User: What surface does this minibinder cover on its target, a DDE Tnp4 domain-containing protein from Aphidinae?

Target sequence: MATNHKAQTVVQKFNSLRGEHSFPGVFGAIDGCHISILAPWEKRTKMPKLNRTMFYNRKQVPTVLLQGIVDSDLKFIDCFAGWPGSSHDARVFRRSIIGEKLLSQPCVILPPGCHILGDGAYPLTSTLMVPFKDNGHLSDSQLKFNKCLSSSRVVIEQAFRKLIGRFRKLKHMDIYHKENCSKVITAACCLHNLCIDNSDDFNSTEIYTSEMEDGNHHEDDSLSGNVKRQELCQQLSLIL

Starting binder: DAAREKFFTEHHIYKVKKARKDVQDFLAQLKGEEQTESNREMMKYLRYLIRQSNIALRMLYAELAKFQ

Computed backbone of the complex, before any changes:
């Protein structure tokens, strides 16, 4: 029998990771990682010009997107790879199996009252908490909420750094085998978890920096998500 | 709880099996192509991924058995 103890241990580890900045009810953190690819061109990729431009992200770097969700041990709860670099994080989330379950049947994924943490690119729901949009007028409690959220989300940056450092082919993928890029990325994510479970002391010198997303898209946010975020914000302010 | 842990274990088994199948297919594709140094290096890497996937599946099935 699987134990409820393991799920509560993950939540407790998140709660204890950040002492004064602890965030209650966190089961994991979500982010998109841009995997650099060779610039697609017609002869090499057999791809129409329009489809090639879809791989360029906001910074005009050709990438494929990996959506990762990780726990406090830096293990992937889920990975969803292969979307073009221009893809919107919220859309990729809604199309993922985990995202669909979190939207429709969250109790299969999360203990009651729990949530994952995302940046402003993700929709605010009762199971996905995102920062308040920084318009220069955030209250002290809202700033505290955002700081606690950011501190707890550091685990996804650490996980991506370890992934890329261990599986160096992910630093620069050859798009010539485009159908196979996502296959290699997914395999690496799965094997990353094995490495973590075996207490691998791999030290990565790789640099990974999450792309910071401005502003939340209000049309994606749910009313229950707003209510929960306000309640958590109030709760965090009382802890200090 | 138990249902959640079983779901994640089954989900991870599905992901690893799919990844192994996809990597096996990619390896087979490369065996049919010109043998350049780049292709040989990739094939060596794909064989490594397959070996590690087999280990991962063994561990995941042992974990799944705990929910019987």
């Amino acid at each position: 029998m699987a134990t409820n103890h393991k799920a509560q241990t993950v939540v407790q580890k998140f709660n204890s990771l950040r002492g004064e900045h602890s965030f209650p009810g966190v089961f994991g953190a979500i982010d998109g990682c841009h995997i650099s690819i060779l610039a697609p061109w017609e002869k090499r990729t057999k791809m129409p010009k329009l489809n090639r431009t879809m791989f360029y992200n906001r910074k005009q770097v050709p990438t494929v997107l990996l959506q990762g969700i990780v726990d406090s041990d830096l293990k992937f709860i889920d990975c969803f790879a292969g979307w073009p670099g221009s893809s919107h994080d919220a859309r990729v989330f809604r199309r993922s199996i985990i995202g669909e379950k979190l939207l429709s049947q969250p109790c299969v994924i999360l203990p009651p009252g729990c949530h994952i943490l995302g940046d402003g690119a993700y929709p605010l729901t009762s199971t996905l908490m995102v920062p308040f949009k920084d318009n220069g007028h955030l209250s002290d409690s809202q700033l505290k909420f955002n700081k606690c959220l950011s501190s707890s989300r550091v685990v996804i940056e650490q996980a991506f750094r370890k992934l890329i450092g261990r599986f160096r082919k992910l630093k620069h993928m050859d798009i010539y085998h485009k159908e196979n890029c996502s296959k290699v990325i997914t395999a690496a994510c799965c094997l990353h978890n094995l490495c973590i479970d075996n207490s691998d002391d791999f030290n990565s010198t790789e640099i990974y920096t999450s792309e910071m997303e401005d502003g939340n898209h209000h049309e994606d946010d749910s009313l229950s998500g707003n209510v929960k975020r306000q309640e958590l914000c109030q709760q965090l302010s009382l802890i200090l | 709880d138990a249902a959640r842990e079983k779901f994640f274990t089954e989900h991870h088994i599905y992901k690893v099996k799919k990844a192994r199948k996809d990597v096996q297919d990619f390896l087979a594709q490369l065996k049919g192509e010109e043998q350049t140094e780049s292709n040989r290096e990739m094939m060596k890497y794909l064989r490594y991924l397959i070996r590690q996937s087999n280990i991962a599946l063994r561990m995941l099935y042992a974990e799944l058995a705990k929910f019987q």

Model: The binder's two helices lie along a target helix running roughly from Asn180 to Leu194, whose exposed face includes the nonpolar Val184, Ala187 and Leu191. They also reach the target's nearby Lys169 and His177, and the start of the first helix meets a patch around the target's Ile98, Val108 and Ile109. Every structure and every effect on binding here is computed, and none is measured.

User: Each round changes the parent sequence, meaning the best design so far. What is the predicted consequence of Phe7 to Ala in the binder?

Model: Improvement. In the starting design, Phe7 sits early in the first helix and packs against the target's Ile98, Lys101, Val108 and Ile109. Alanine has no lasting contact there, and the binder shifts position. Its Val16 now meets the target's Leu194, its Glu33 rests against His177, and its Asn39 hydrogen-bonds to Arg44. The ring may have been holding the binder in a less favorable placement. Ala7 is carried forward.

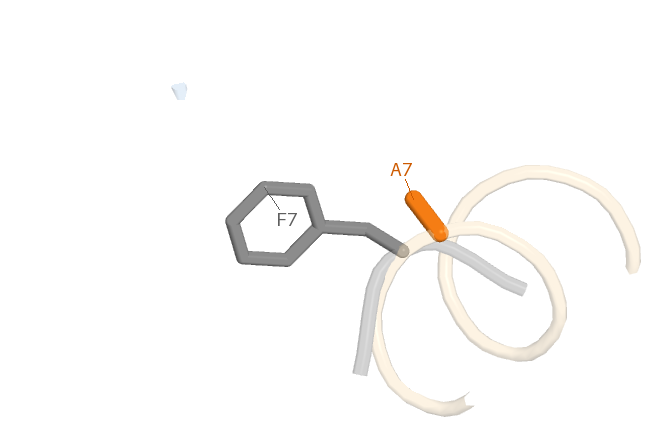
Phe7 to Ala, with the old binder laid onto the new pose and no target residue near enough to draw; close-ups show the old side chain in gray, the new one in orange and target residues in blue. The close-ups each come from a single predicted structure, whose polar contacts are dashed; the text goes by what most predictions agree on, which may be fewer bonds.

User: In what direction, if any, would Val23 to Pro move predicted binding?

Model: Downward. Val23, in the binder's first helix, only grazes the target's Ala187. Proline sits more firmly against it, and the binder's Ala19 picks up the target's Cys190, but the hydrogen bond from binder Asn39 to target Arg44 disappears. Proline lacks the backbone amide hydrogen that a helix relies on, so distortion probably outweighs the closer packing. Val23 stays.

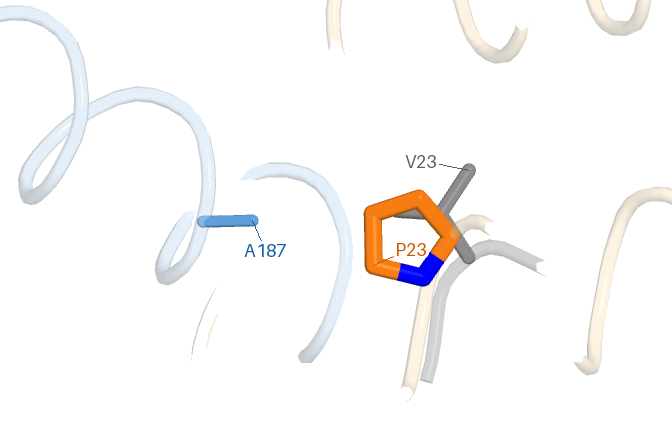
Val23 to Pro, beside the target's Ala187.

User: True or false: relative to the parent sequence, Asp22 to Glu is expected to favor binding.

Model: False; it is expected to disfavor binding. Both acidic side chains lie against the target's Lys183 from the first helix, and the variant even adds a salt bridge between binder Glu41 and target Lys169. These contacts don't explain the decline. Keeping the charge is evidently not enough, and the shorter Asp22 is retained.

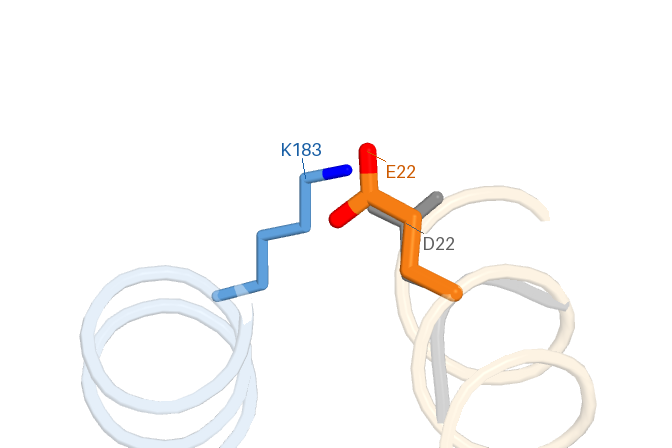
Asp22 to Glu, next to the target's Lys183.

User: Say whether Ala56 to Leu raises predicted binding.

Model: It doesn't; it lowers it. Ala56, in the binder's second helix, just brushes the target's Leu191 and Leu194. Leucine would match those neighbors chemically, but the variant cannot be placed reliably on the target, so its contacts are unknown. A reasonable inference is that the gap is too narrow for a larger side chain. The substitution is dropped.

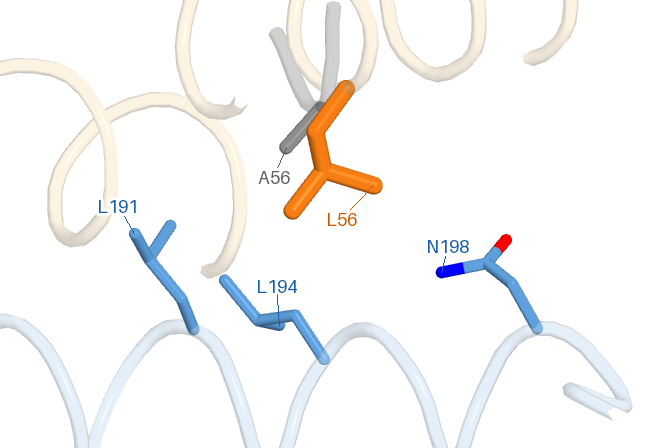
Ala56 to Leu, with the target's Leu191, Leu194 and Asn198.

User: What's the modelled binding outcome of Phe26 to Arg?

Model: A large reduction. Phe26 extends from the binder's first helix to nestle among the target's His177, Asn180 and Val184. With arginine, no dependable arrangement of the complex emerges. A flat, nonpolar ring can cover these side chains together, whereas arginine is flexible and its charge is costly to bury. That suggests Phe26 is an anchor, and it stays.

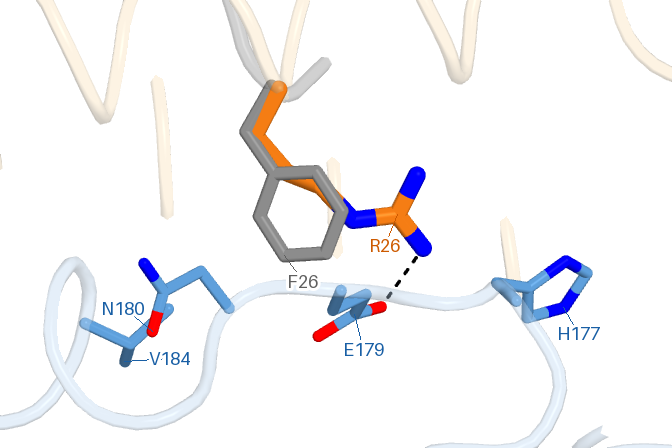
Phe26 to Arg, among the target's His177, Glu179, Asn180 and Val184.

User: Give me a verdict on the predicted effect of His12 to Gln.

Model: Improvement. In the parent sequence, His12 of the first helix leans on the target's Leu194, while glutamine has no consistent partner. Other contacts go too: binder Val16 with target Leu194, binder Glu33 with target His177, and the hydrogen bond from binder Ser38 to target Asp174. With only losses in view, the contacts don't account for the gain. Gln12 joins Ala7 in the parent sequence.

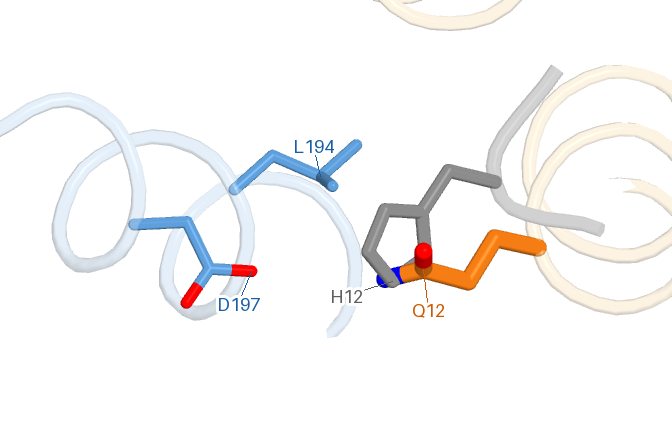
His12 to Gln, near the target's Leu194 and Asp197.

User: Which way, if at all, would Ala56 to Val move computed binding?

Model: Sharply downward. Alanine makes only glancing contact with the target's Leu191 and Leu194. Valine does pack against Leu194, but the binder's Leu60, one helical turn along, loses its hold on that same residue. As with leucine earlier, added bulk at position 56 seems to crowd the fit, and valine's branching close to the backbone also suits a helix poorly. Ala56 remains.

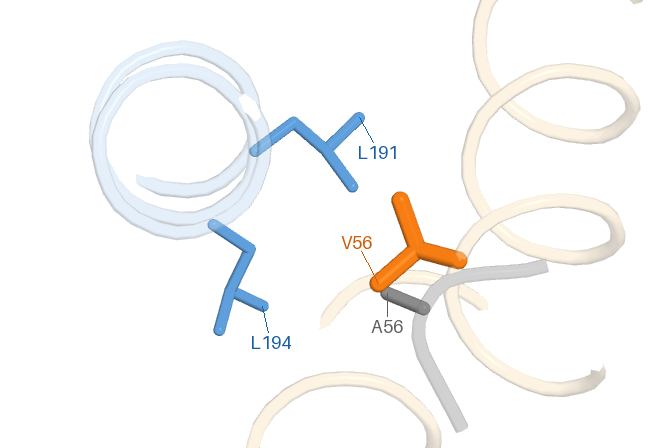
Ala56 to Val, facing the target's Leu191 and Leu194.

User: True or false: Tyr45 to Phe is predicted to favor binding over the parent sequence.

Model: True, and by a large margin. Tyr45, in the binder's second helix, lies against the target's Phe167 and Lys169. Phenylalanine keeps both and also reaches the target's Val184, while the hydrogen bond from binder Ser38 to target Asp174 returns. The two side chains differ only by a hydroxyl, which is costly to bury without a partner. Removing it probably lets the ring settle further into this largely nonpolar site. Phe45 is carried forward.

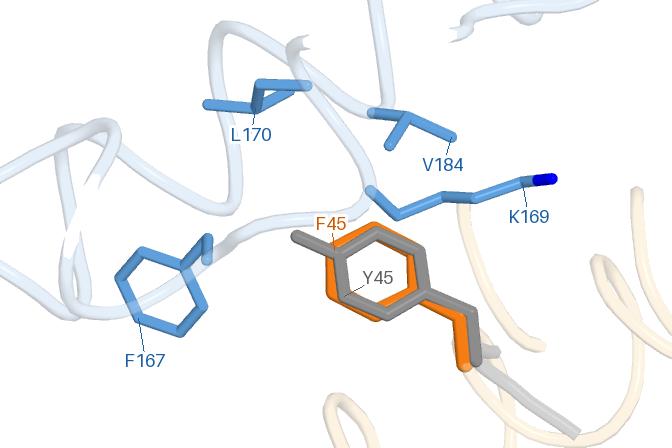
Tyr45 to Phe, with the target's Phe167, Lys169, Leu170 and Val184.

User: Does Leu49 to Phe raise predicted binding?

Model: It doesn't; it lowers it greatly. Leu49, a turn beyond Phe45, packs against the target's Phe167. The new ring contacts the target's Ala187 and Leu191 instead, and the binder's Met42 and Ala56 gain the target's Val184 and Leu194, respectively. However, binder Tyr48 loses target Phe167, binder Phe45 loses target Lys169, and binder Ser38 no longer bonds to target Asp174. The larger side chain seems to pull the second helix away from the target's loop around Phe167, and the new contacts don't compensate. Leu49 is kept.

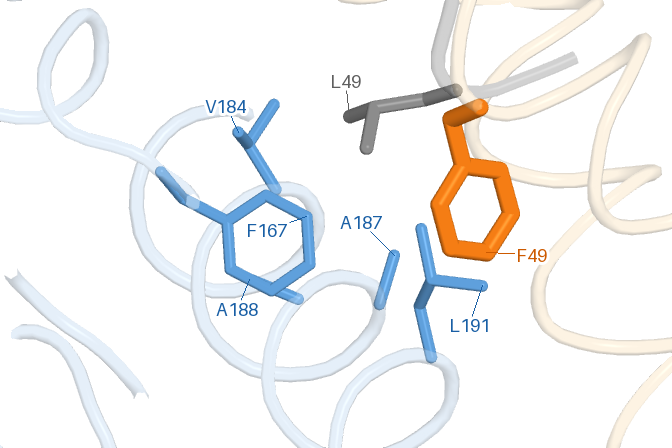
Leu49 to Phe, with the target's Phe167, Val184, Ala187, Ala188 and Leu191.

User: What's the predicted outcome of Ala7 to Phe, which restores the starting residue?

Model: A large reduction. Neither residue holds a contact with the target in this setting, so the ring does not regain the patch it covered in the starting design. The contacts offer no explanation for the drop, but it agrees with the first round: alanine is favored over phenylalanine in both backgrounds. Ala7 stays.

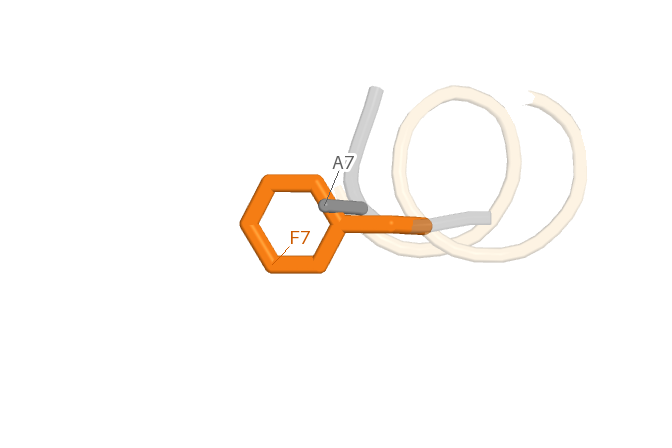
Ala7 to Phe, with no target residue close enough to be drawn.

User: What does His11 to Tyr do to modelled binding?

Model: Decline. His11, in the binder's first helix, makes only a faint contact with the target's Met1, and tyrosine keeps no regular contact at all. The larger ring therefore adds no packing, though so small a change in contacts doesn't really explain the result. The parent sequence keeps His11.

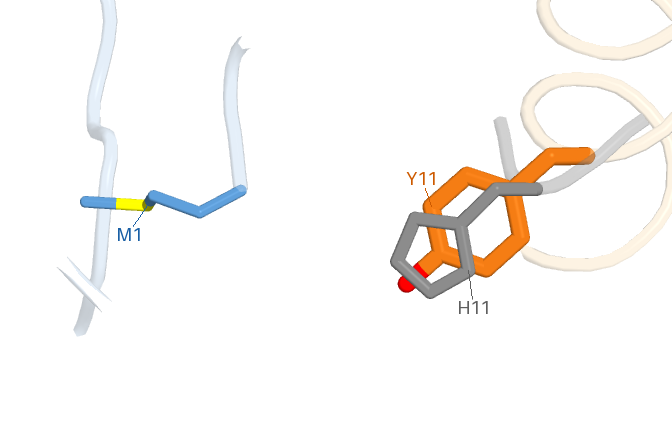
His11 to Tyr, near the target's Met1.

User: In what direction, if any, would Gln68 to Asn move predicted binding?

Model: No direction; it stays about where it is. Gln68 is the binder's last residue, just past the second helix, and neither amide side chain engages the target. Shortening a polar group away from the interface would be expected to matter little. Gln68 is left in place.

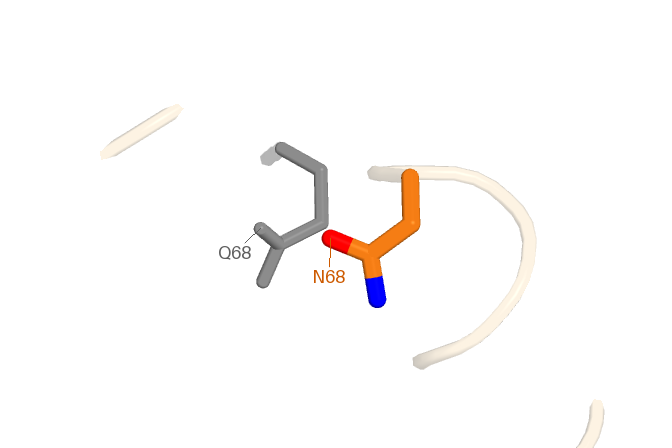
Gln68 to Asn, with no target residue within drawing range.

User: True or false: Glu5 to Asp would favor binding in the predictions.

Model: False; predicted binding is essentially unaffected. Glu5, near the start of the first helix, touched the target's Lys6 in the starting design but has no persistent contact in the parent sequence. Neither does aspartate, which keeps the same charge. The substitution is not adopted.

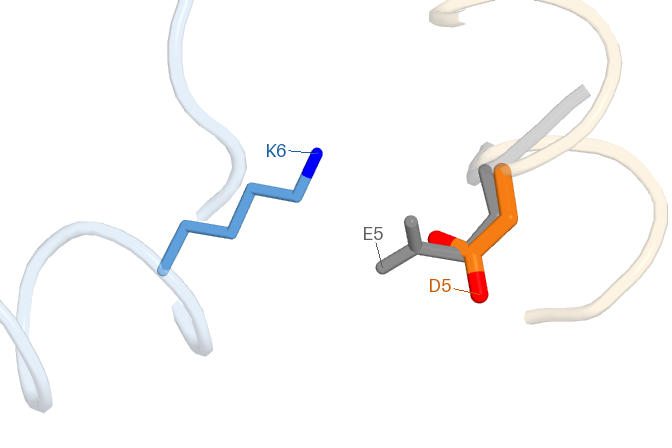
Glu5 to Asp, with the target's Lys6.

User: Say whether Gln52 to Pro raises computed binding.

Model: It doesn't; it lowers it steeply. Glutamine and proline both merely skim the target's Leu191, but farther along the second helix the binder's Leu60 loses the target's Leu194. A proline in mid-helix probably bends the backbone and displaces what follows. As at position 23, a residue with little direct contact can still matter for the binder's shape. Gln52 stays.

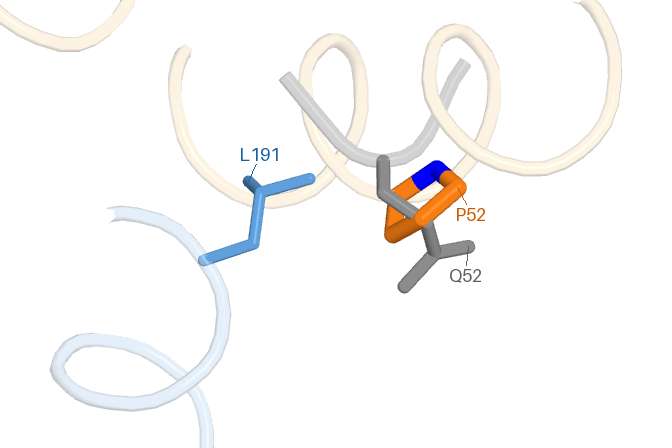
Gln52 to Pro, beside the target's Leu191.

User: What's the predicted binding outcome of Phe8 to Leu?

Model: No meaningful shift. Phe8, in the binder's first helix, rests against the target's Lys6, and the smaller leucine gives up that contact. This packing appears to be peripheral and to contribute little. With nothing gained, the parent sequence keeps Phe8.

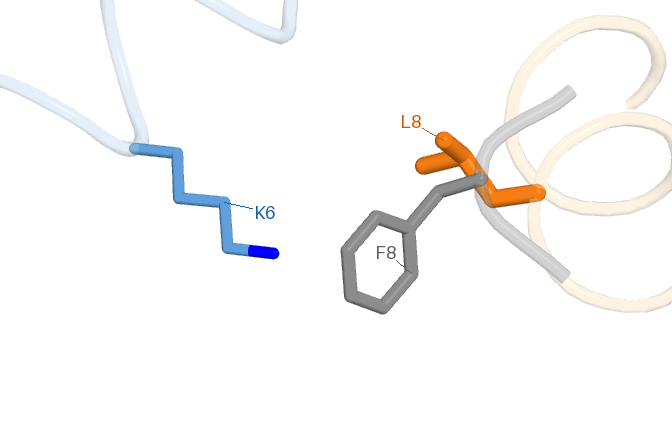
Phe8 to Leu, near the target's Lys6.

User: And, what is the expected consequence of Glu33 to Lys?

Model: Negligible. Glu33, in the loop joining the binder's helices, hydrogen-bonds to the target's His177, which lysine scarcely reaches. Binder Phe26 also loses His177, and the bond from binder Ser38 to target Asp174 goes, while binder Met42 gains the target's Ile175. Either the new packing offsets the losses or those contacts are individually modest, since even a charge reversal is tolerated. Glu33 is retained.

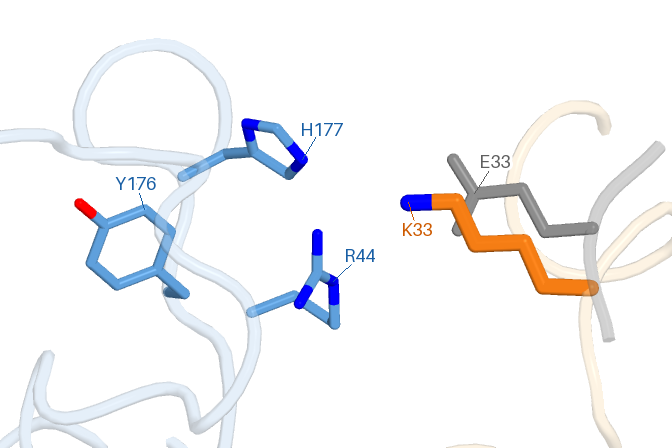
Glu33 to Lys, with the target's Arg44, Tyr176 and His177.

User: Which design comes out best overall?

Model: It is the one carrying Phe7 to Ala, His12 to Gln and Tyr45 to Phe. It is predicted to bind far better than the starting design, and its interface is modelled with confidence.

Final binder: DAAREKAFTEHQIYKVKKARKDVQDFLAQLKGEEQTESNREMMKFLRYLIRQSNIALRMLYAELAKFQ

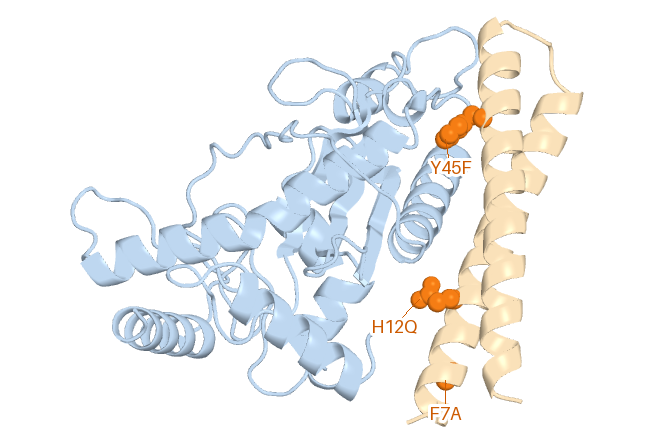
The whole final complex, with the target in pale blue, the binder in pale orange and the side chains that differ from the start as orange spheres.

User: So what does this target want from a binder?

Model: The predictions favor a nonpolar core with closely matched side-chain sizes. The binder's Phe26 covers the target's His177, Asn180 and Val184, and its Phe45, better without a hydroxyl, meets Phe167, Lys169 and Val184. Leucine at binder position 49 joins Tyr48 against the target's Phe167. Along the target helix, binder Ala19 meets Ala187, a short acidic Asp22 meets Lys183, and Leu60 meets Leu194, with a small alanine preferred at binder position 56.

Polar residues line the rim, where binder Gln29 hydrogen-bonds to the target's His177 and Asn180, Ser38 to Asp174, and Asn39 to Arg44, though none of these binder residues is tested directly. Binder positions 5, 8, 33 and 68 tolerate the substitutions tried. Ala7, His11 and Gln12 are favored for reasons the contacts leave unclear.

The predictions argue against proline within either helix, arginine in place of the ring at 26, extra bulk at 49 or 56, a longer acid at 22, and phenylalanine at 7 or tyrosine at 11. They favor added contact when it preserves the packing already around it, as Phe45 does.